A tryptophan on a helix near the end of the target chain stands out at this site, where four side chains of the starting binder gather around it. The target is sporulation protein SsgA from Actinomycetes, possibly a single domain of it, and the binder is a 72-residue minibinder with three helices. All structures and binding changes here are computed, not measured.

Target sequence: MTELIYPATAVLNGQHRVPVSLIYDPADPWAVTLAVGARLWLFARDLLASGVYEPAGHGDVQVRPDTGGAVDAVLVSLSSPSGTAELALPRGTVEALLDAADALVPAGHEEIDWDTEWSHLTEGPAAA

Starting binder: MSEKGMKILRDFFGEAMRWVEFGEKTGDWRKALEELEKLEEEKLAEAYEDETRAELARLFVRFERYIKSKMQ

Folding the sequences together gives this model.
Amino acid sequence: MTELIYPATAVLNGQHRVPVSLIYDPADPWAVTLAVGARLWLFARDLLASGVYEPAGHGDVQVRPDTGGAVDAVLVSLSSPSGTAELALPRGTVEALLDAADALVPAGHEEIDWDTEWSHLTEGPAAA
Amino acid sequence: MSEKGMKILRDFFGEAMRWVEFGEKTGDWRKALEELEKLEEEKLAEAYEDETRAELARLFVRFERYIKSKMQ
């Protein structure tokens, strides 16, 4: 299945316009990826969905609505050991990706193969 | 990824699976989810490689989704 890529212009730390992409890969159906330059940030699809309407987050990613500005935006805060950043994404782009992802893989339709997941941690997947 | 990073991921997986088993045995999936969230934060505090943190996020999303599917 082909991944979905939704490019946008985000506002970094309230000051700089930067190109970003929201990416959804049906092979990893419960996650979304935010690409900022060469950096990829993976987080839960339902965290993004919740963050459109109320603050949500865990780990390195926090998402909340920004209704105080002139443009409807979704704020994404990113953390790493090297620093933090906040991106304002167009709300329409976020909603478009979430709608498309739900059409491809409706929630609750994937099974998890725990033995396969475990094997990736003990043997590494790429002998070839 | 470093040996320490792989150990963090294996430890997370094992402990997260124990919370899944707890949910299966007791039906208290809300507690299982709360403990999974705490576990991820504990492991992130130990992880300083971007690759390890990204893989931790991927594993967390799978366990979270499974537990939430049981809370219906």
């Amino acid at each position: 299945m082909t991944e979905l890529i939704y490019p946008a212009t985000a506002v970094l730390n309230g000051q700089h316009r930067v190109p970003v992409s929201l990416i959804y890969d049906p092979a990893d159906p419960w996650a979304v990826t935010l690409a900022v330059g060469a950096r990829l940030w993976l987080f839960a699809r339902d965290l993004l969905a919740s963050g459109v309407y109320e603050p949500a987050g865990h780990g390195d990613v926090q998402v909340r609505p920004d209704t105080g500005g002139a443009v409807d935006a979704v704020l994404v805060s990113l953390s790493s050991p090297s620093g933090t950043a906040e991106l304002a994404l167009p709300r329409g782009t976020v909603e478009a990706l979430l709608d498309a992802a739900d059409a491809l893989v409706p929630a609750g339709h994937e099974e998890i193969d725990w033995d396969t997941e475990w094997s990736h941690l003990t043997e590494g997947p790429a002998a070839a | 990824m470093s040996e320490k990073g792989m150990k963090i991921l294996r430890d997370f997986f094992g402990e997260a699976m124990r919370w899944v088993e707890f949910g299966e045995k007791t039906g208290d999936w809300r507690k299982a989810l709360e403990e999974l969230e705490k576990l991820e934060e504990e492991k992130l505090a130990e992880a300083y490689e971007d690759e390890t943190r990204a893989e931790l996020a991927r594993l967390f999303v799978r366990f979270e989704r499974y537990i939430k599917s049981k809370m219906q």

The binder's first helix lies against the target's Trp114, Trp118 and Leu121. Its second meets the target's His58 and Gly59, and its third runs across a surface that includes Trp30 and several charged residues. Each trial makes one binder mutation in the baseline, the best design so far.

## Trial 1: Glu41 to aspartate

Q: What does aspartate in place of Glu41 do on the second helix?

A: Predicted binding is essentially unchanged. Glutamate rests against the target's His58, while the shorter aspartate hydrogen-bonds to it. The exchange appears to be even, and the baseline keeps Glu41.

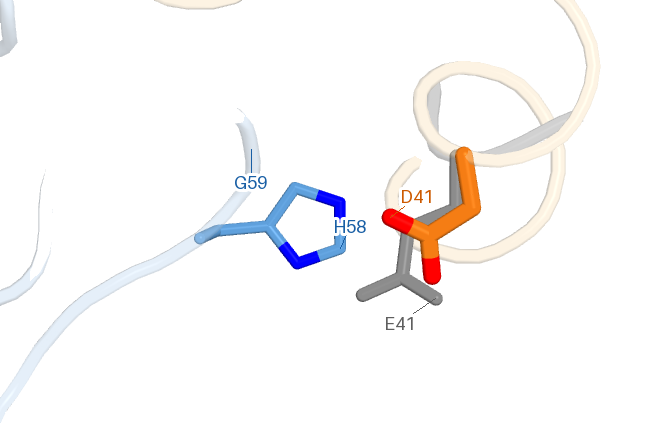
Aspartate in place of Glu41 near target His58 and Gly59, with the old side chain gray, the new one orange and target residues blue. Throughout, dashed lines are the polar contacts of just the one model drawn; a bond that most other predictions lack is treated as absent in the text.

## Trial 2: Ala54 to phenylalanine

Q: How does phenylalanine in place of Ala54 fare on the third helix?

A: Predicted affinity rises. Alanine makes no consistent contact, whereas the ring reaches Leu40 and Leu42 on a target strand, probably burying their hydrophobic surface. Phe54 joins the baseline.

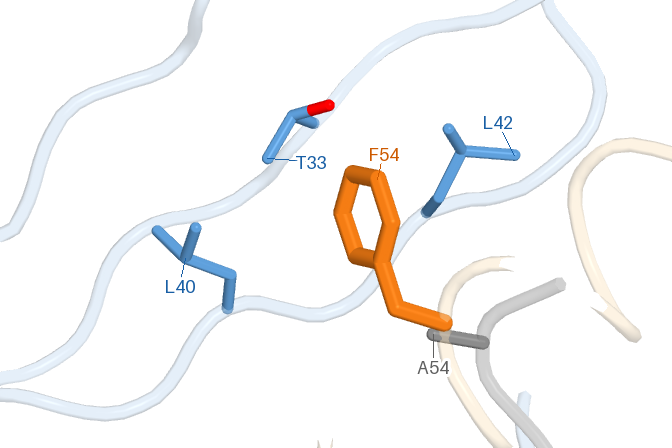
Phenylalanine in place of Ala54, with target Thr33, Leu40 and Leu42.

## Trial 3: Val61 to tryptophan

Q: What about tryptophan in place of Val61, further along that helix?

A: Predicted binding is greatly reduced. Valine nestles among the target's Trp30, Ala31, Phe43 and Ala44. With tryptophan the binder cannot be placed reliably, suggesting too little room for the ring.

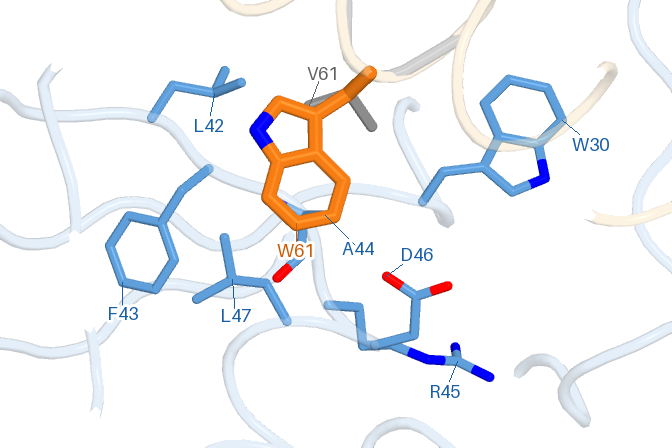
Tryptophan in place of Val61, overlaid on the baseline pose, with target Trp30, Phe43 and Ala44.

## Trial 4: Leu44 to valine

Q: How does the second helix take valine in place of Leu44?

A: The variant scores below the baseline. Leucine only grazes the target's Asp60, while valine sits against it. The binder's Glu40 also ends up near Asp60, and that repulsion may outweigh a new contact between binder Val61 and target Leu42.

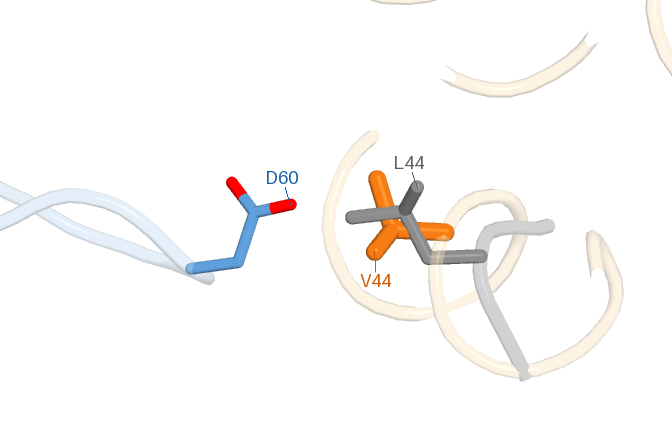
Valine in place of Leu44, with target Asp60.

## Trial 5: Arg58 to methionine

Q: What happens with methionine in place of Arg58, midway along the third helix?

A: Predicted affinity falls sharply. Arginine touches the target's Asp28 and Leu42 and forms a salt bridge with its Glu117. Methionine keeps only the Leu42 contact, so the positive charge probably matters in this acidic neighborhood.

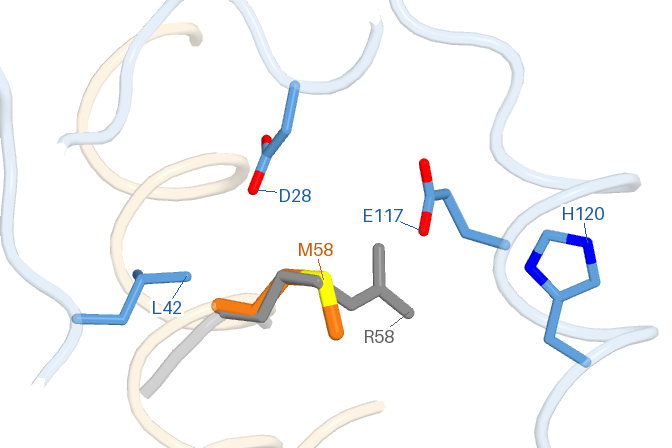
Methionine in place of Arg58, with target Asp28, Leu42 and Glu117.

## Trial 6: Phe54 to tryptophan

Q: How does tryptophan in place of Phe54 compare?

A: It comes out behind in the prediction. Both rings lie on the target's Leu40 and Leu42, so the contacts do not explain the difference. Phe54 stays.

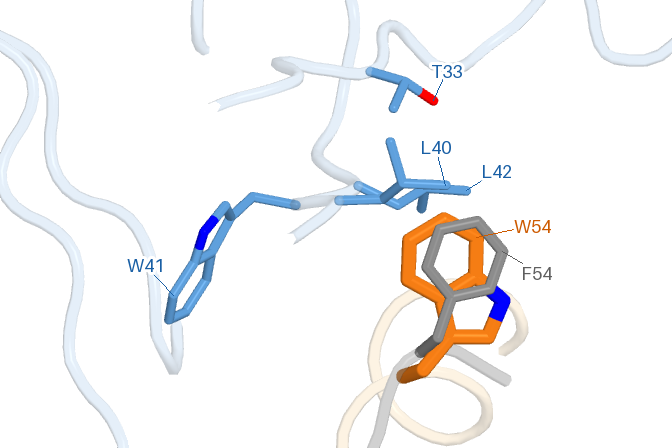
Tryptophan in place of Phe54, with target Leu40 and Leu42.

## Trial 7: Phe60 to leucine

Q: What follows from leucine in place of Phe60 on the third helix?

A: Predicted affinity holds about level. Phenylalanine leans on the target's His58, which leucine only brushes, suggesting that this ring contact contributes little. The baseline keeps Phe60.

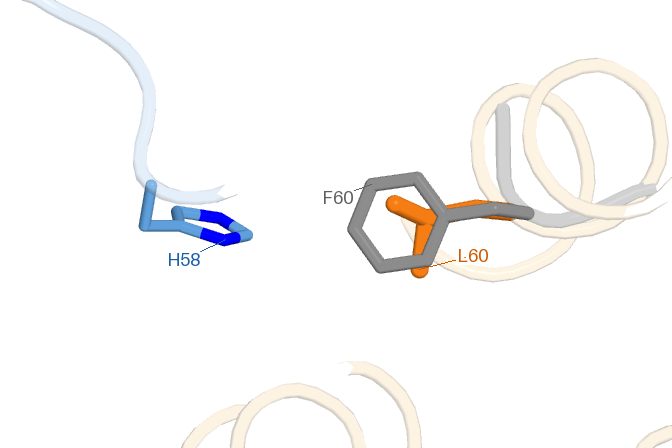
Leucine in place of Phe60, with target His58.

## Trial 8: Ala57 to tryptophan

Q: What does tryptophan in place of Ala57 do on the same helix?

A: The variant scores far below the baseline. Alanine's methyl group already meets the target's Leu42, and with tryptophan the prediction finds no dependable binding arrangement. The helix probably sits too close to the target here for so much bulk.

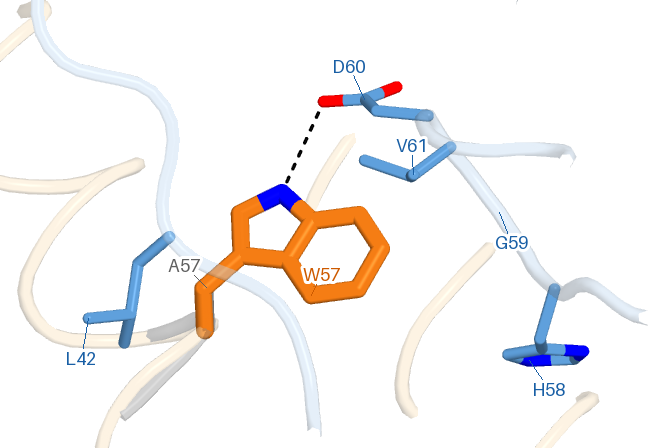
Tryptophan in place of Ala57, with target Leu42, His58 and Asp60.

## Trial 9: Val61 to phenylalanine

Q: How does phenylalanine in place of Val61 fare?

A: Predicted affinity is much lower. Valine's fit against the target's Trp30, Ala31, Phe43 and Ala44 gives way to an uncertain placement of the binder. Even a single ring seems too large.

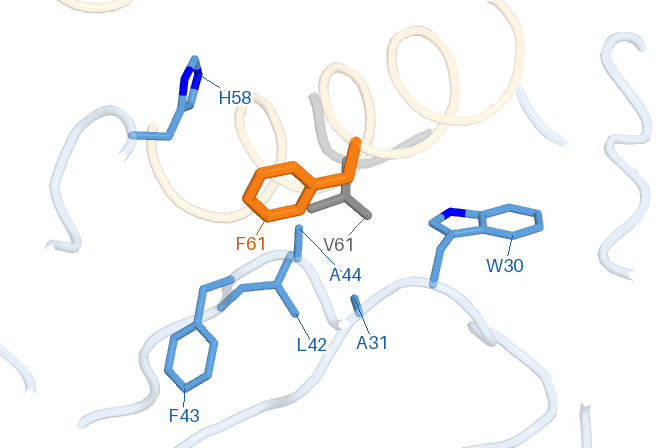
Phenylalanine in place of Val61, with target Trp30, Ala31, Phe43 and Ala44.

## Trial 10: Val61 to methionine

Q: What about a flexible chain, methionine in place of Val61?

A: Predicted binding is strongly reduced. Methionine keeps the target's Ala31, Phe43 and Ala44 and adds Leu42, but loses Trp30. The binder's Ala57 also leaves target Leu42, so the longer chain may disturb the helix's seating.

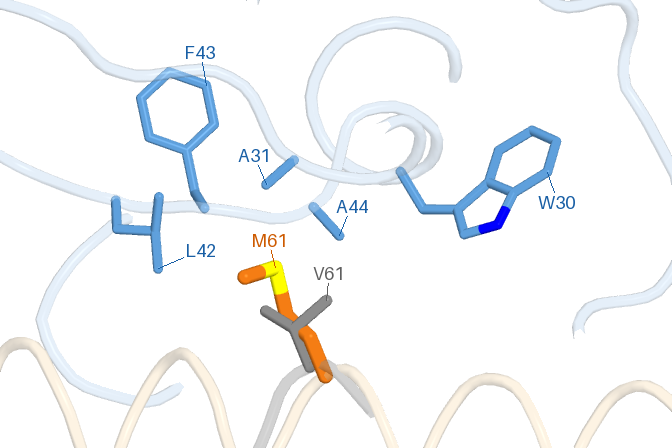
Methionine in place of Val61, with target Trp30, Ala31, Leu42, Phe43 and Ala44.

## Trial 11: Val61 to alanine

Q: And a smaller residue, alanine in place of Val61?

A: Predicted affinity falls. Of valine's target partners, alanine retains only Ala44, probably leaving the pocket underfilled. The binder's Arg58 also switches its salt bridge from target Glu117 to Asp28.

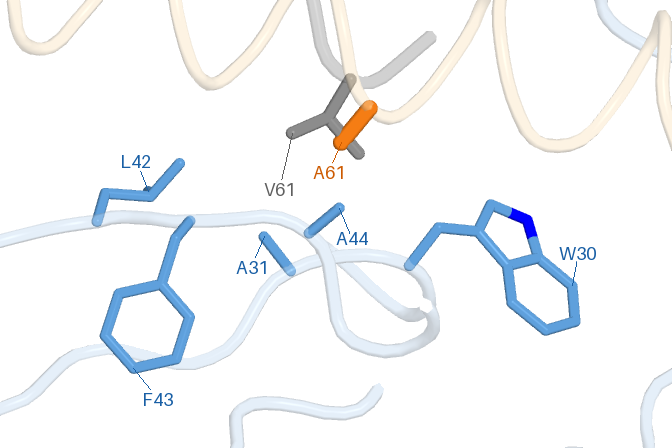
Alanine in place of Val61, with target Trp30, Ala31, Phe43 and Ala44.

## Trial 12: Arg53 to tyrosine

Q: What comes of tyrosine in place of Arg53, early in the third helix?

A: Predicted binding is reduced. Both residues touch the target's Pro81, but tyrosine gives up the salt bridge to its Asp60, a likely cause. The binder's Glu40 also approaches that negative charge, and binder Phe60 loses target His58.

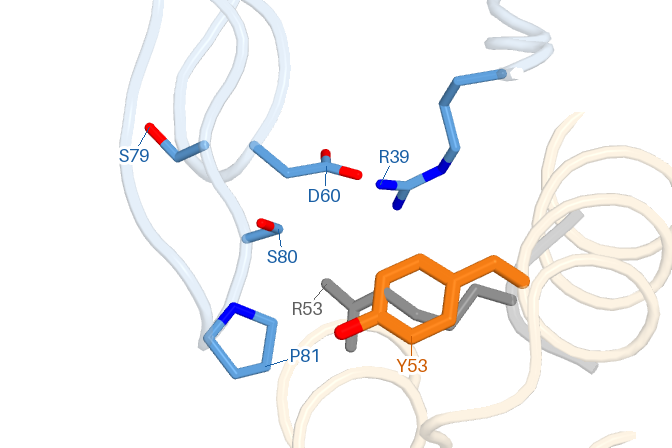
Tyrosine in place of Arg53, with target Asp60 and Pro81.

## Trial 13: Val61 to tyrosine

Q: How does tyrosine in place of Val61 compare?

A: It comes out far behind in the prediction. No trustworthy complex emerges, consistent with a ring overfilling valine's space between the target's Trp30, Ala31, Phe43 and Ala44. Val61 stays.

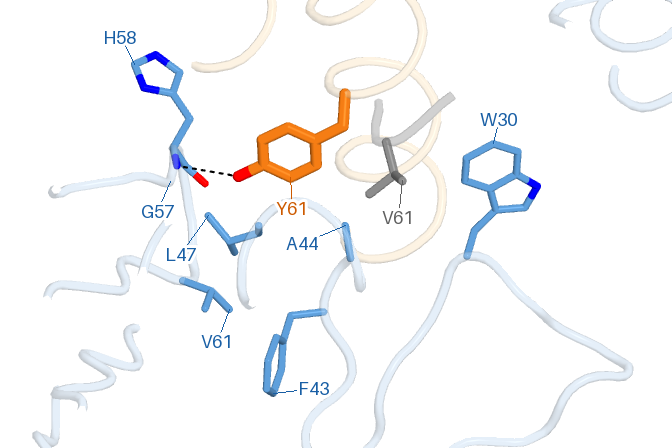
Tyrosine in place of Val61, with target Trp30, Phe43 and Ala44.

## Trial 14: Arg65 to alanine

Q: What happens with alanine in place of Arg65, late in the third helix?

A: Predicted binding is improved. Arginine touches the target's Trp30 and Ile112 and forms a salt bridge with its Glu110, while alanine keeps only Trp30. These losses do not explain the gain, though alanine favors helices and has no long chain to immobilize. Ala65 joins Phe54 in the baseline.

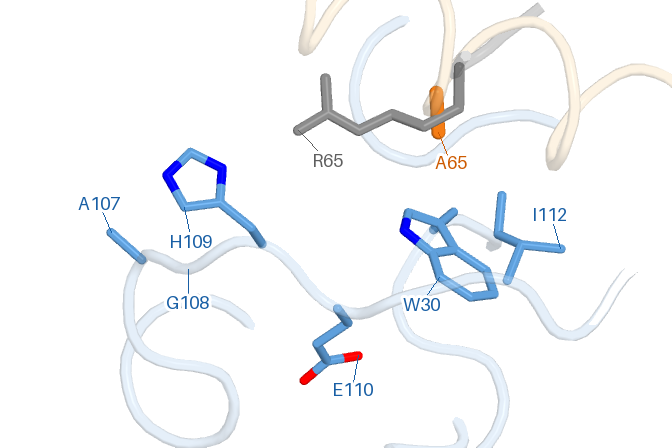
Alanine in place of Arg65, with target Trp30, Glu110 and Ile112.

## Trial 15: Arg53 to tyrosine, with Ala65

Q: What does tyrosine in place of Arg53 do in this baseline?

A: Predicted affinity is lower. Tyrosine lies against the target's Asp60, Ser80 and Pro81, binder Asp50 gains a hydrogen bond to target Ser82, and binder Leu44 shifts from target Gly59 to Asp60. Apparently none of this offsets losing arginine's salt bridge to Asp60, which binder Glu40 again approaches.

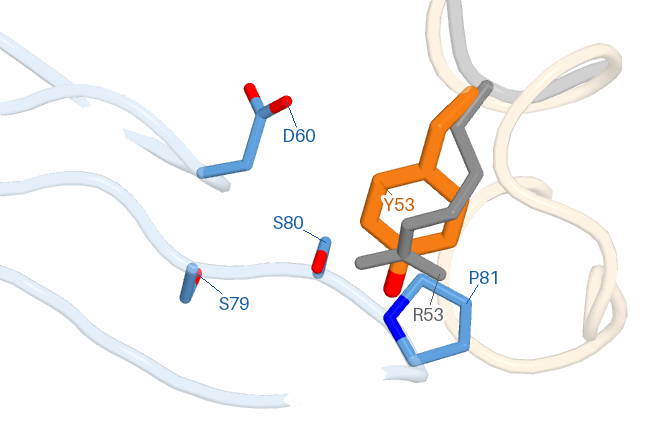
Tyrosine in place of Arg53, with target Asp60, Ser80 and Pro81.

## Trial 16: Tyr66 to glutamate

Q: How does glutamate in place of Tyr66 fare on the third helix?

A: It comes out ahead in the prediction. Either residue contacts the target's Trp114, but now binder Arg62 does too, and binder Glu41 hydrogen-bonds to the backbone of target Gly59. The benefit may therefore be indirect. Glu66 is carried forward.

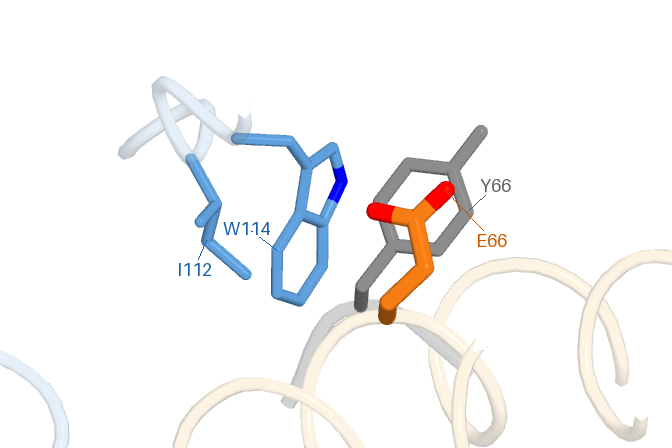
Glutamate in place of Tyr66, with target Ile112 and Trp114.

## Trial 17: Val20 to leucine

Q: What about leucine in place of Val20 on the first helix?

A: The variant scores about level with the baseline. Valine has no lasting target contact, while leucine reaches the target's Trp114. That ring may already be well covered, and Val20 stays.

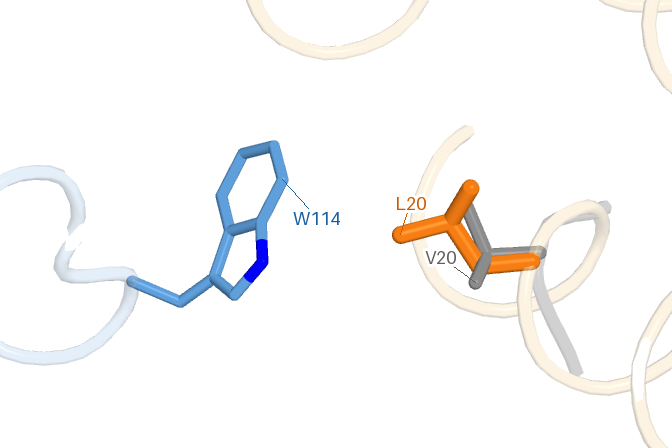
Leucine in place of Val20, with target Trp114.

## Trial 18: Glu41 to aspartate, with Glu66

Q: How does aspartate in place of Glu41 compare now?

A: Predicted binding is about unchanged. Aspartate hydrogen-bonds to the target's His58, while binder positions 40 and 41 both lose their bonds to the backbone of target Gly59. The changes seem to balance, and Glu41 remains.

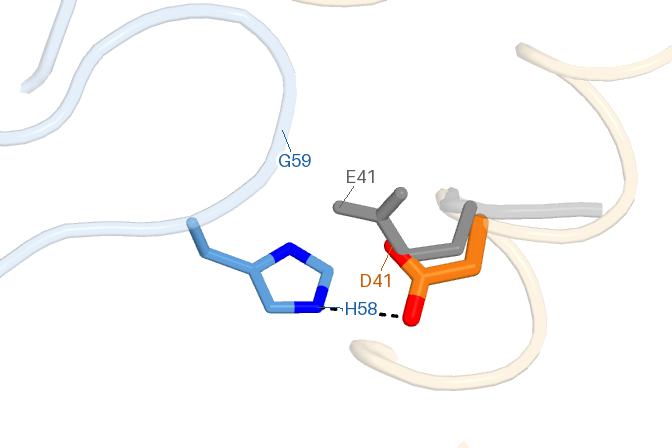
Aspartate in place of Glu41, with target His58 and Gly59.

## Trial 19: Leu44 to histidine

Q: What follows from histidine in place of Leu44?

A: Predicted affinity falls steeply. Leucine rests on the target's Gly59, whereas histidine touches and hydrogen-bonds to its Asp60. The binder's Glu40 and Glu41 lose their bonds to the Gly59 backbone, but Trial 18 tolerates that loss, so leucine's own fit probably matters too.

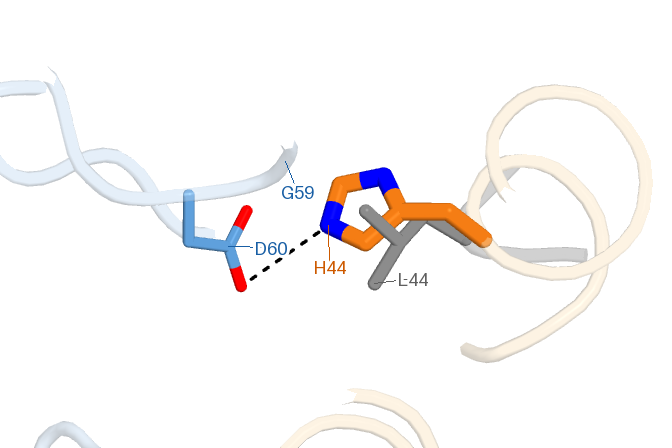
Histidine in place of Leu44, with target Gly59 and Asp60.

## The best design and what the target wants

The best design comes from Trial 16 and has phenylalanine in place of Ala54, alanine in place of Arg65 and glutamate in place of Tyr66. Its predicted affinity is far higher than the starting binder's, and its interface is modelled with confidence.

Final binder: MSEKGMKILRDFFGEAMRWVEFGEKTGDWRKALEELEKLEEEKLAEAYEDETRFELARLFVRFEAEIKSKMQ

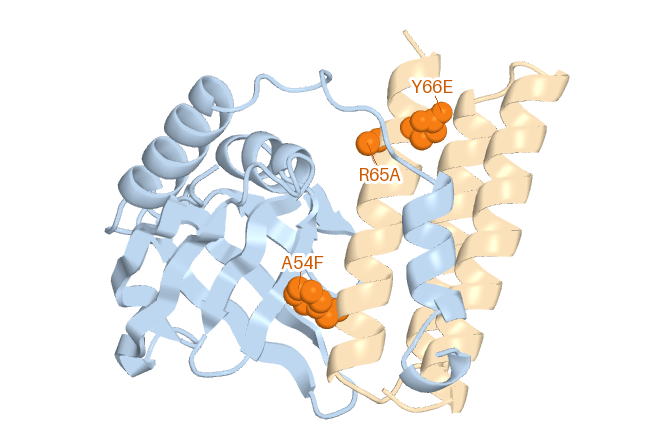
The final complex, with the target pale blue, the binder pale orange and side chains that differ from the start as orange spheres.

The predictions favor a third helix whose side chains match the available space. That means phenylalanine at binder position 54 over the target's Leu40 and Leu42, alanine at 57, and valine at 61 in the pocket by target Trp30. They also favor arginines at 53 and 58, paired with target Asp60 and Glu117, along with leucine at 44, alanine at 65 and glutamate at 66.

The binder's Phe13 and its neighbors cover the target helix from Trp114 to Leu121, while binder Asp50 and Arg62 supply further salt bridges, though no trial tests these residues. Binder positions 20, 41 and 60 tolerate the conservative mutations tried.

The predictions disfavor tryptophan at binder positions 54 and 57, valine or histidine at 44, and loss of the positive charge at 53 or 58. At position 61, alanine lowers predicted affinity, and every larger side chain tried lowers it sharply.